Mutating a nanobody against a Helicobacter protein

The target is the lipooligosaccharide 5G8 epitope biosynthesis-associated protein from Helicobacter.

Target sequence: MKYKGKYMSLGELGCYASHFCLWYRCLEYNEPIVILEDDIELEPCFWQSLDFLEEHIHTLGYVRLMHLFELVKKPTRFTGVLQIVGAVVGNGTQGYCLTPQVAMAFIKASAKWVIPVDNLMDCTYLHGISNLVLEPFAIAEKPNNSNIERFEQKFSIGMHLVRRINHLYVKYT

Starting nanobody, numbered sequentially along the chain: QLQLVESGGGLVQAGGSMRLSCAASRNTDVLSMGWHRQAPGKQRELVAKILLFLPTYADSVKGRFTISRDNTKNTVYLQMNSLKVEDTAVYYCAAQIFGGKTLYWGQGTQVTVSS

All structures and binding effects here are computed estimates that only experiments could confirm.

1. Problem: Does the F53E/G99N mutant improve predicted binding over the starting nanobody? Solution: Yes, an improvement, and it becomes the current lead. The starting design has no reliable placement on the target, but this mutant does. In CDR3, N99 makes a backbone hydrogen bond to target N30 and rests against target H58, while E53 in CDR2 only grazes target Y24. This suggests a larger role for N99, though neither mutation is tested alone.

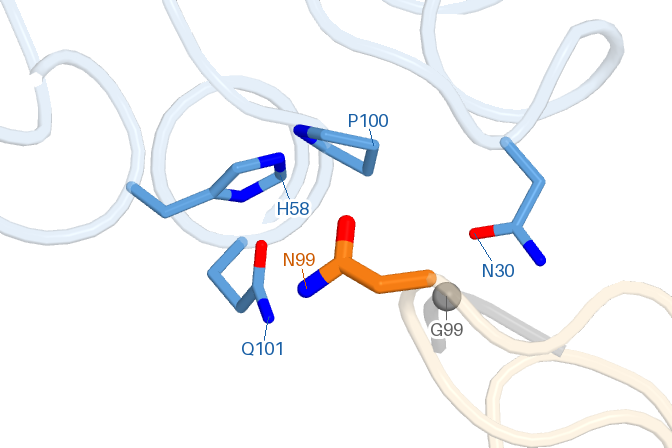
G99N beside target N30, H58, P100 and Q101, with the old side chain gray, the new one orange and target residues blue. These views use one predicted model apiece and draw its polar contacts as dashes; a bond that most other predictions lack is treated as absent in the text.

2. Problem: Where does F98S/N99F stand relative to the current lead in predicted binding? Solution: Behind it. In the lead, F98 in CDR3 lies against target P100, Q101 and M104, on a helix. Serine removes that ring, and phenylalanine replaces the small polar side chain at 99. Either could explain why the mutant cannot be placed with confidence.

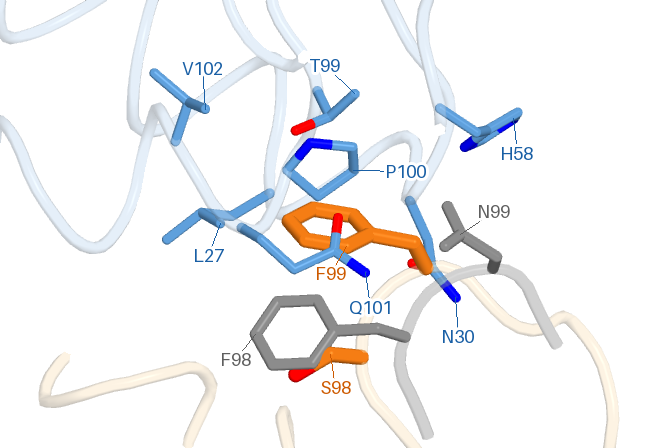
F98S and N99F laid onto the earlier design's pose, near target N30, H58, P100 and Q101.

3. Problem: Consider L31T/L52W. Does it raise, lower or preserve predicted binding? Solution: It lowers it sharply. The lead's L31, in CDR1, touches target L27 and N30, while its L52, in CDR2, sits among target Y24, L27, M104 and I107. The mutant has no dependable pose. Tryptophan may be too large for that hydrophobic patch, but L31T could also contribute.

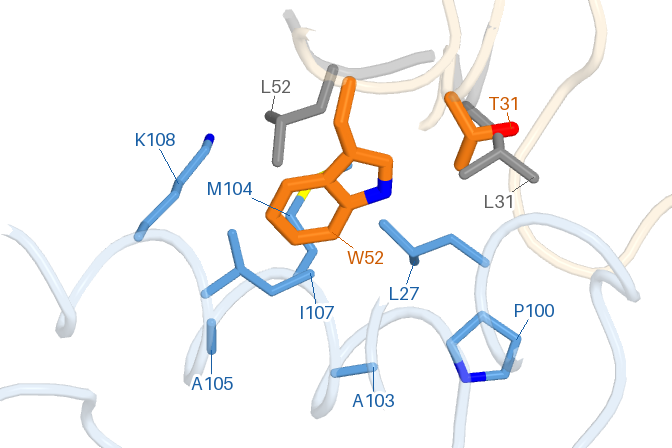
L31T and L52W superimposed on the earlier design's pose, near target L27, M104, I107 and K108.

4. Problem: Can you say whether F98H raises predicted binding? Solution: It doesn't; it lowers it greatly. This mutation alone leaves the binding mode uncertain. Histidine keeps a ring but is smaller and more polar, so it probably covers the nonpolar surfaces of target P100 and M104 poorly.

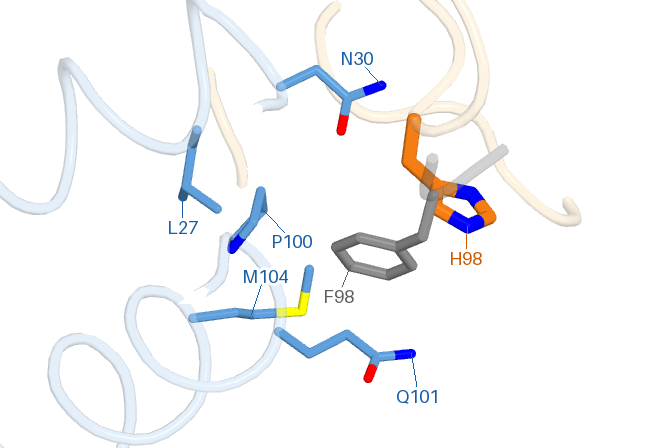
F98H beside target P100, Q101 and M104.

5. Problem: Would F98E/N99R be expected to mature affinity? Solution: No, it erodes predicted affinity severely, and no convincing complex emerges. Glutamate puts a charge where the binder's phenyl ring meets target P100 and M104, which is probably costly to bury. The long, charged arginine near target H58 may add to the loss.

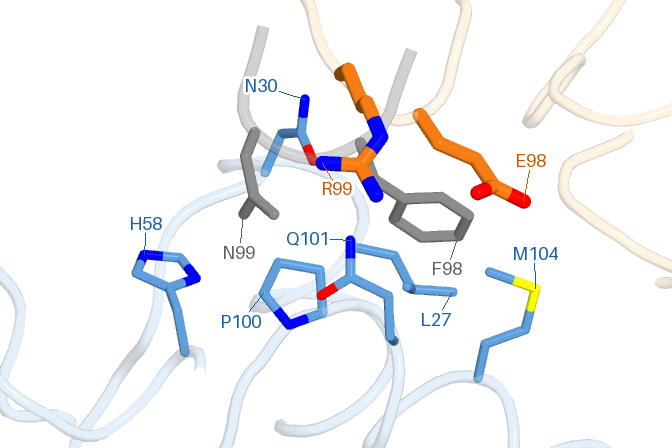
F98E and N99R with target N30, H58, P100, Q101 and M104.

6. Problem: Does L52Y/F98S represent an improvement in modelled binding? Solution: No, a large regression, with no trustworthy pose. The lead's L52 and F98 both touch target M104. Enlarging one and shrinking the other, while adding a hydroxyl to each, plausibly disrupts their shared hydrophobic surface.

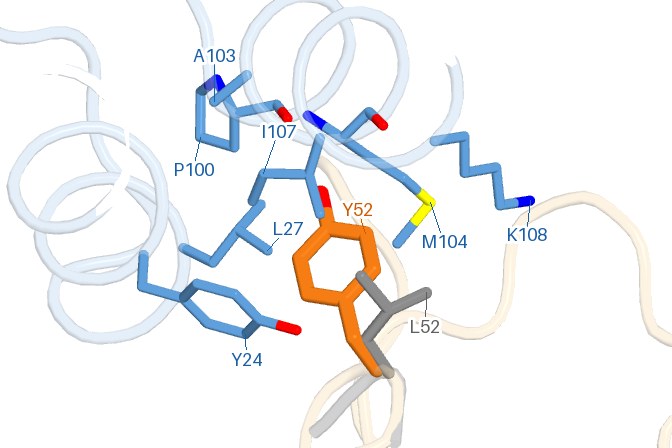
L52Y laid onto the earlier design's pose, among target Y24, L27, M104 and I107.

7. Problem: Where does L31A/Q96D stand against the current lead in computed binding? Solution: Behind it. Binder L31 and Q96 both lean on target N30, with L31 also reaching target L27. Both replacements are shorter and aspartate adds a charge, so that packing may be lost, though the mutant's placement is too uncertain to tell.

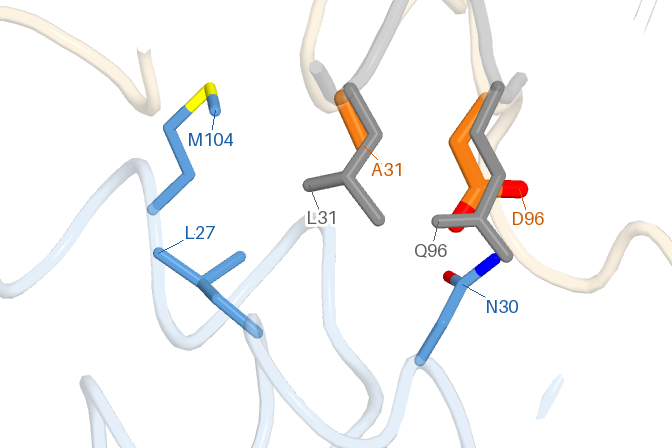
L31A and Q96D near target L27, N30 and M104.

8. Problem: Consider L52I/F98Y. Is predicted binding raised, lowered or preserved? Solution: Lowered, by a wide margin. Both mutations are conservative, yet the nanobody has no settled pose. Tyrosine's hydroxyl may fit badly against target P100, Q101 and M104, or isoleucine's shape may not suit the patch around target Y24. Their effects cannot be separated.

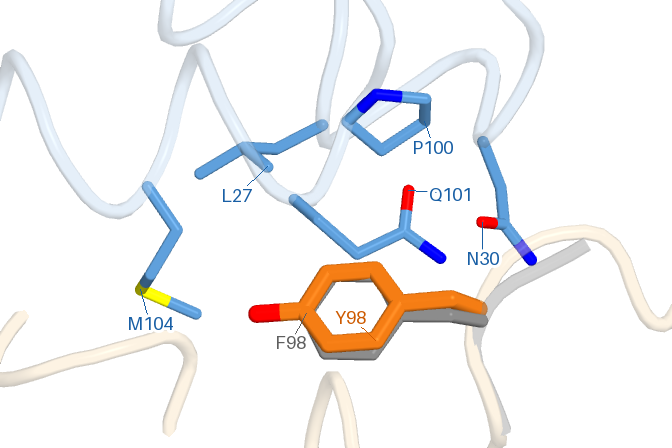
F98Y beside target P100, Q101 and M104.

9. Problem: Can you say whether L31N/L51I raises predicted binding? Solution: It does, greatly, and this mutant becomes the current lead. Where L31 offers only packing, N31 hydrogen-bonds to target N30 and the backbone of target L27, while still resting on L27. Its amide appears well suited to this junction of helix and loop. In CDR2, I51 keeps leucine's contacts with target L27 and E28. Elsewhere, binder L52 now reaches target K108, and binder N99 reaches target P100. The new hydrogen bonds are an appealing explanation, but either mutation could drive the gain.

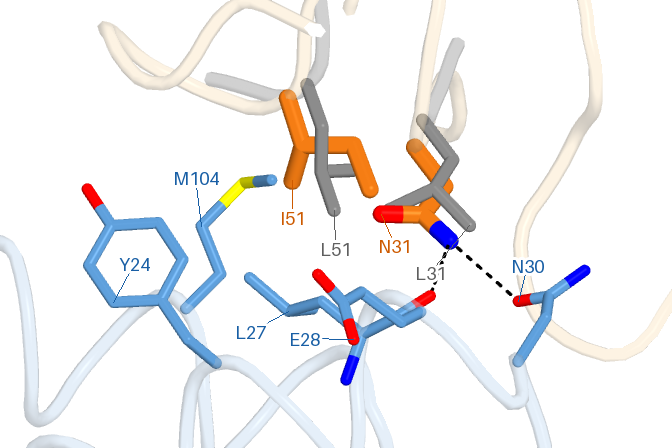
L31N and L51I with target Y24, L27, E28 and N30.

10. Problem: Would L52V be predicted to mature affinity? Solution: Yes, computed affinity improves, and V52 joins the current lead. Valine keeps leucine's contacts with target Y24, M104 and I107 but gives up target K108. The shorter hydrophobic side chain may fit more comfortably against these helices.

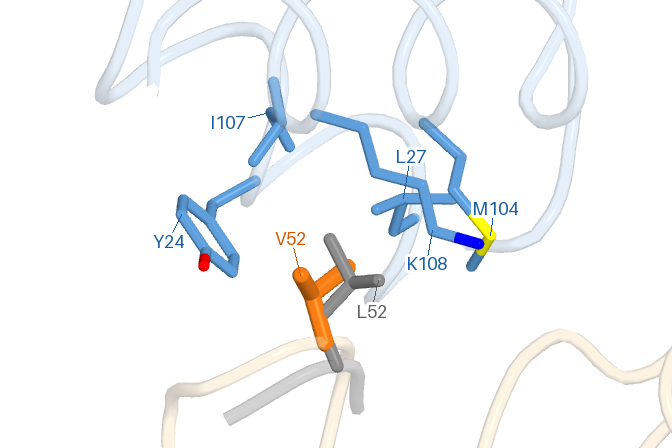
L52V among target Y24, M104, I107 and K108.

11. Problem: Does G100E represent an improvement in predicted binding? Solution: No; it is neither better nor worse, so the current lead stays. Binder position 100, in CDR3, hydrogen-bonds to target N30 through its backbone, which glycine and glutamate can both do. Added packing between binder N31 and target N30 brings no evident benefit.

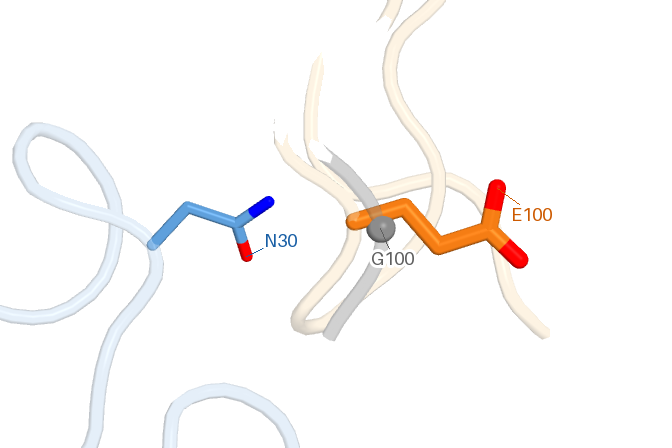
G100E beside target N30.

12. Problem: Where does L54F/I97L stand relative to the current lead in modelled binding? Solution: About level, and neither mutation is kept. In CDR2, F54 retains leucine's contact with target Y24 and adds target F20, while L97 preserves the backbone hydrogen bond to target N30. Binder N31 gains packing against target N30, but binder V52 loses target Y24, so gains and losses may cancel.

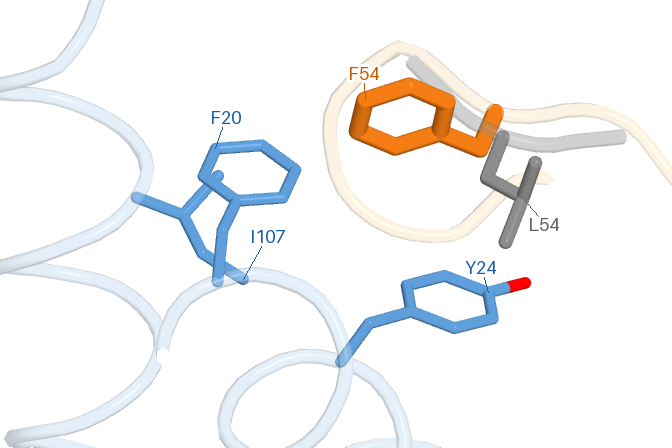
L54F near target F20, Y24 and I107.

13. Problem: Consider S32N/G100E. Does it raise, lower or preserve computed binding? Solution: It raises it, and both mutations enter the current lead. E100 keeps the backbone hydrogen bond to target N30. Since G100E alone is neutral, the gain seems to come from S32N or the pairing. Neither serine nor asparagine at this CDR1 position touches the target consistently, so the contacts do not explain it.

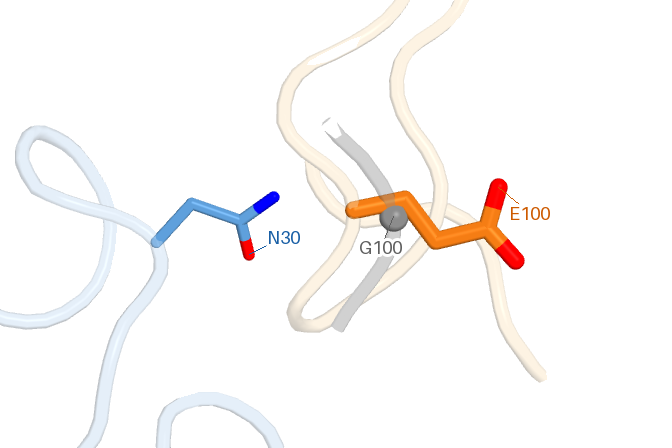
G100E next to target N30.

14. Problem: Can you say whether N31W raises predicted binding? Solution: It doesn't; it lowers it steeply, leaving no reliable pose. The lead's N31 hydrogen-bonds to target N30 and the backbone of target L27. A bulky indole probably cannot reproduce that close polar fit.

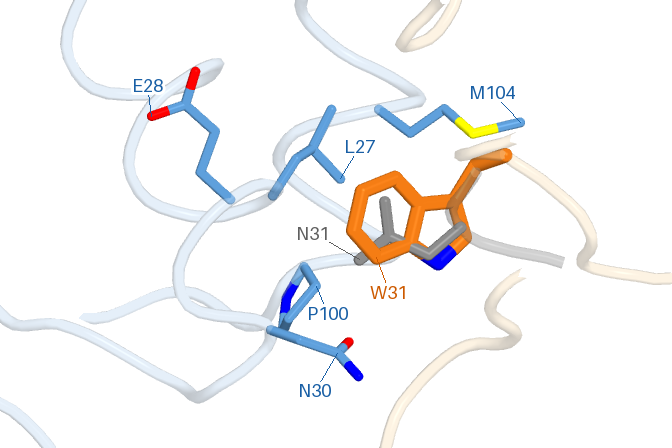
N31W with target L27, E28 and N30.

15. Problem: Would N31Y/I51L be expected to mature affinity? Solution: No, it erodes predicted affinity heavily. Y31 keeps asparagine's hydrogen bonds and adds packing against target N30, but L51 loses target E28. Binder V52 trades target I107 for K108, binder Q96 loses target N30, and binder N99 loses target P100. The larger ring may shift the interface, although the return to leucine could matter as much.

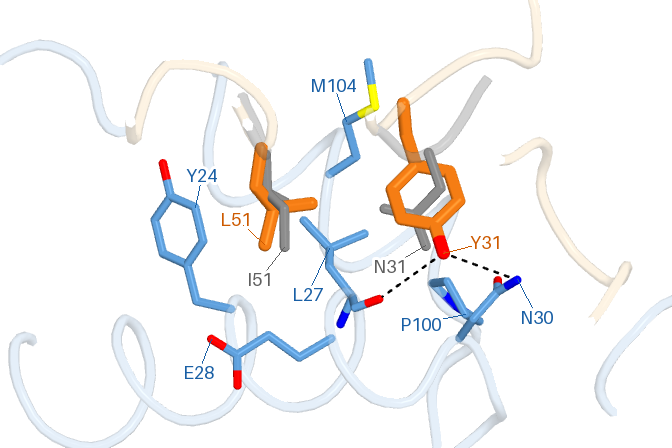
N31Y and I51L near target Y24, L27, E28 and N30.

16. Problem: Does I51L/V52Q improve predicted binding? Solution: No, a large regression. L51 touches the same target residues as isoleucine, while Q52 keeps target Y24 and M104 but exchanges I107 for K108. A longer, polar side chain probably suits this hydrophobic patch poorly. However, both mutants carrying I51L fare badly, so that mutation may share responsibility.

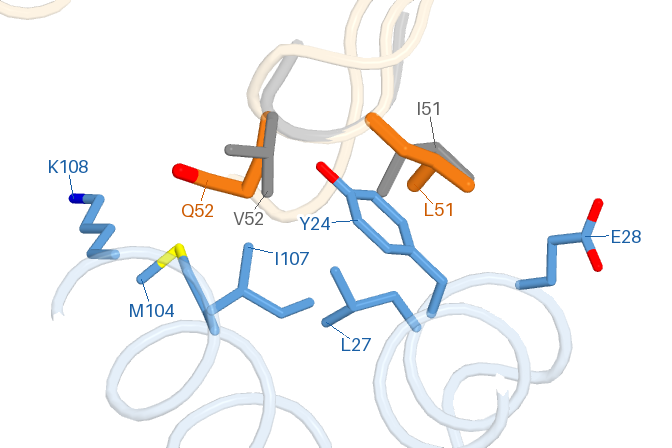
I51L and V52Q among target Y24, L27, E28, M104, I107 and K108.

The best design overall is mutant 13, which carries L31N, S32N, L51I, L52V, F53E, G99N and G100E. It has a confidently modelled interface and is predicted to bind far better than the starting nanobody.

Final sequence: QLQLVESGGGLVQAGGSMRLSCAASRNTDVNNMGWHRQAPGKQRELVAKIIVELPTYADSVKGRFTISRDNTKNTVYLQMNSLKVEDTAVYYCAAQIFNEKTLYWGQGTQVTVSS

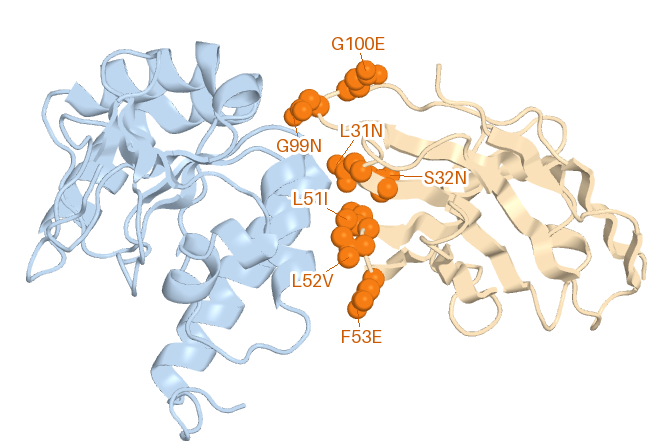
The whole final complex, with the target pale blue, the binder pale orange and side chains that differ from the start as orange spheres.

The predictions favor a binder that combines hydrogen bonds around target N30 with hydrophobic packing on the neighboring helices. For the polar part, they favor a compact asparagine at binder position 31, with Q96 resting against target N30 and the backbones of binder residues 97, 99 and 100 bonding to it. Positions 97 and 100 tolerate the replacements tried, while N99 also touches target H58 and P100 and hydrogen-bonds to target Q101.

For packing, they favor phenylalanine at 98 against target P100, Q101 and M104, valine at 52 against target Y24, M104 and I107, and isoleucine at 51 against target Y24, L27 and E28. Leucine or phenylalanine serves at 54, and N32 paired with E100 helps for reasons that remain unclear.

The clearest things to avoid are histidine at binder position 98 and tryptophan at 31. Paired mutations also argue, less directly, against the other replacements tried at 98, tyrosine at 31, leucine at 51, and bulky or polar side chains at 52.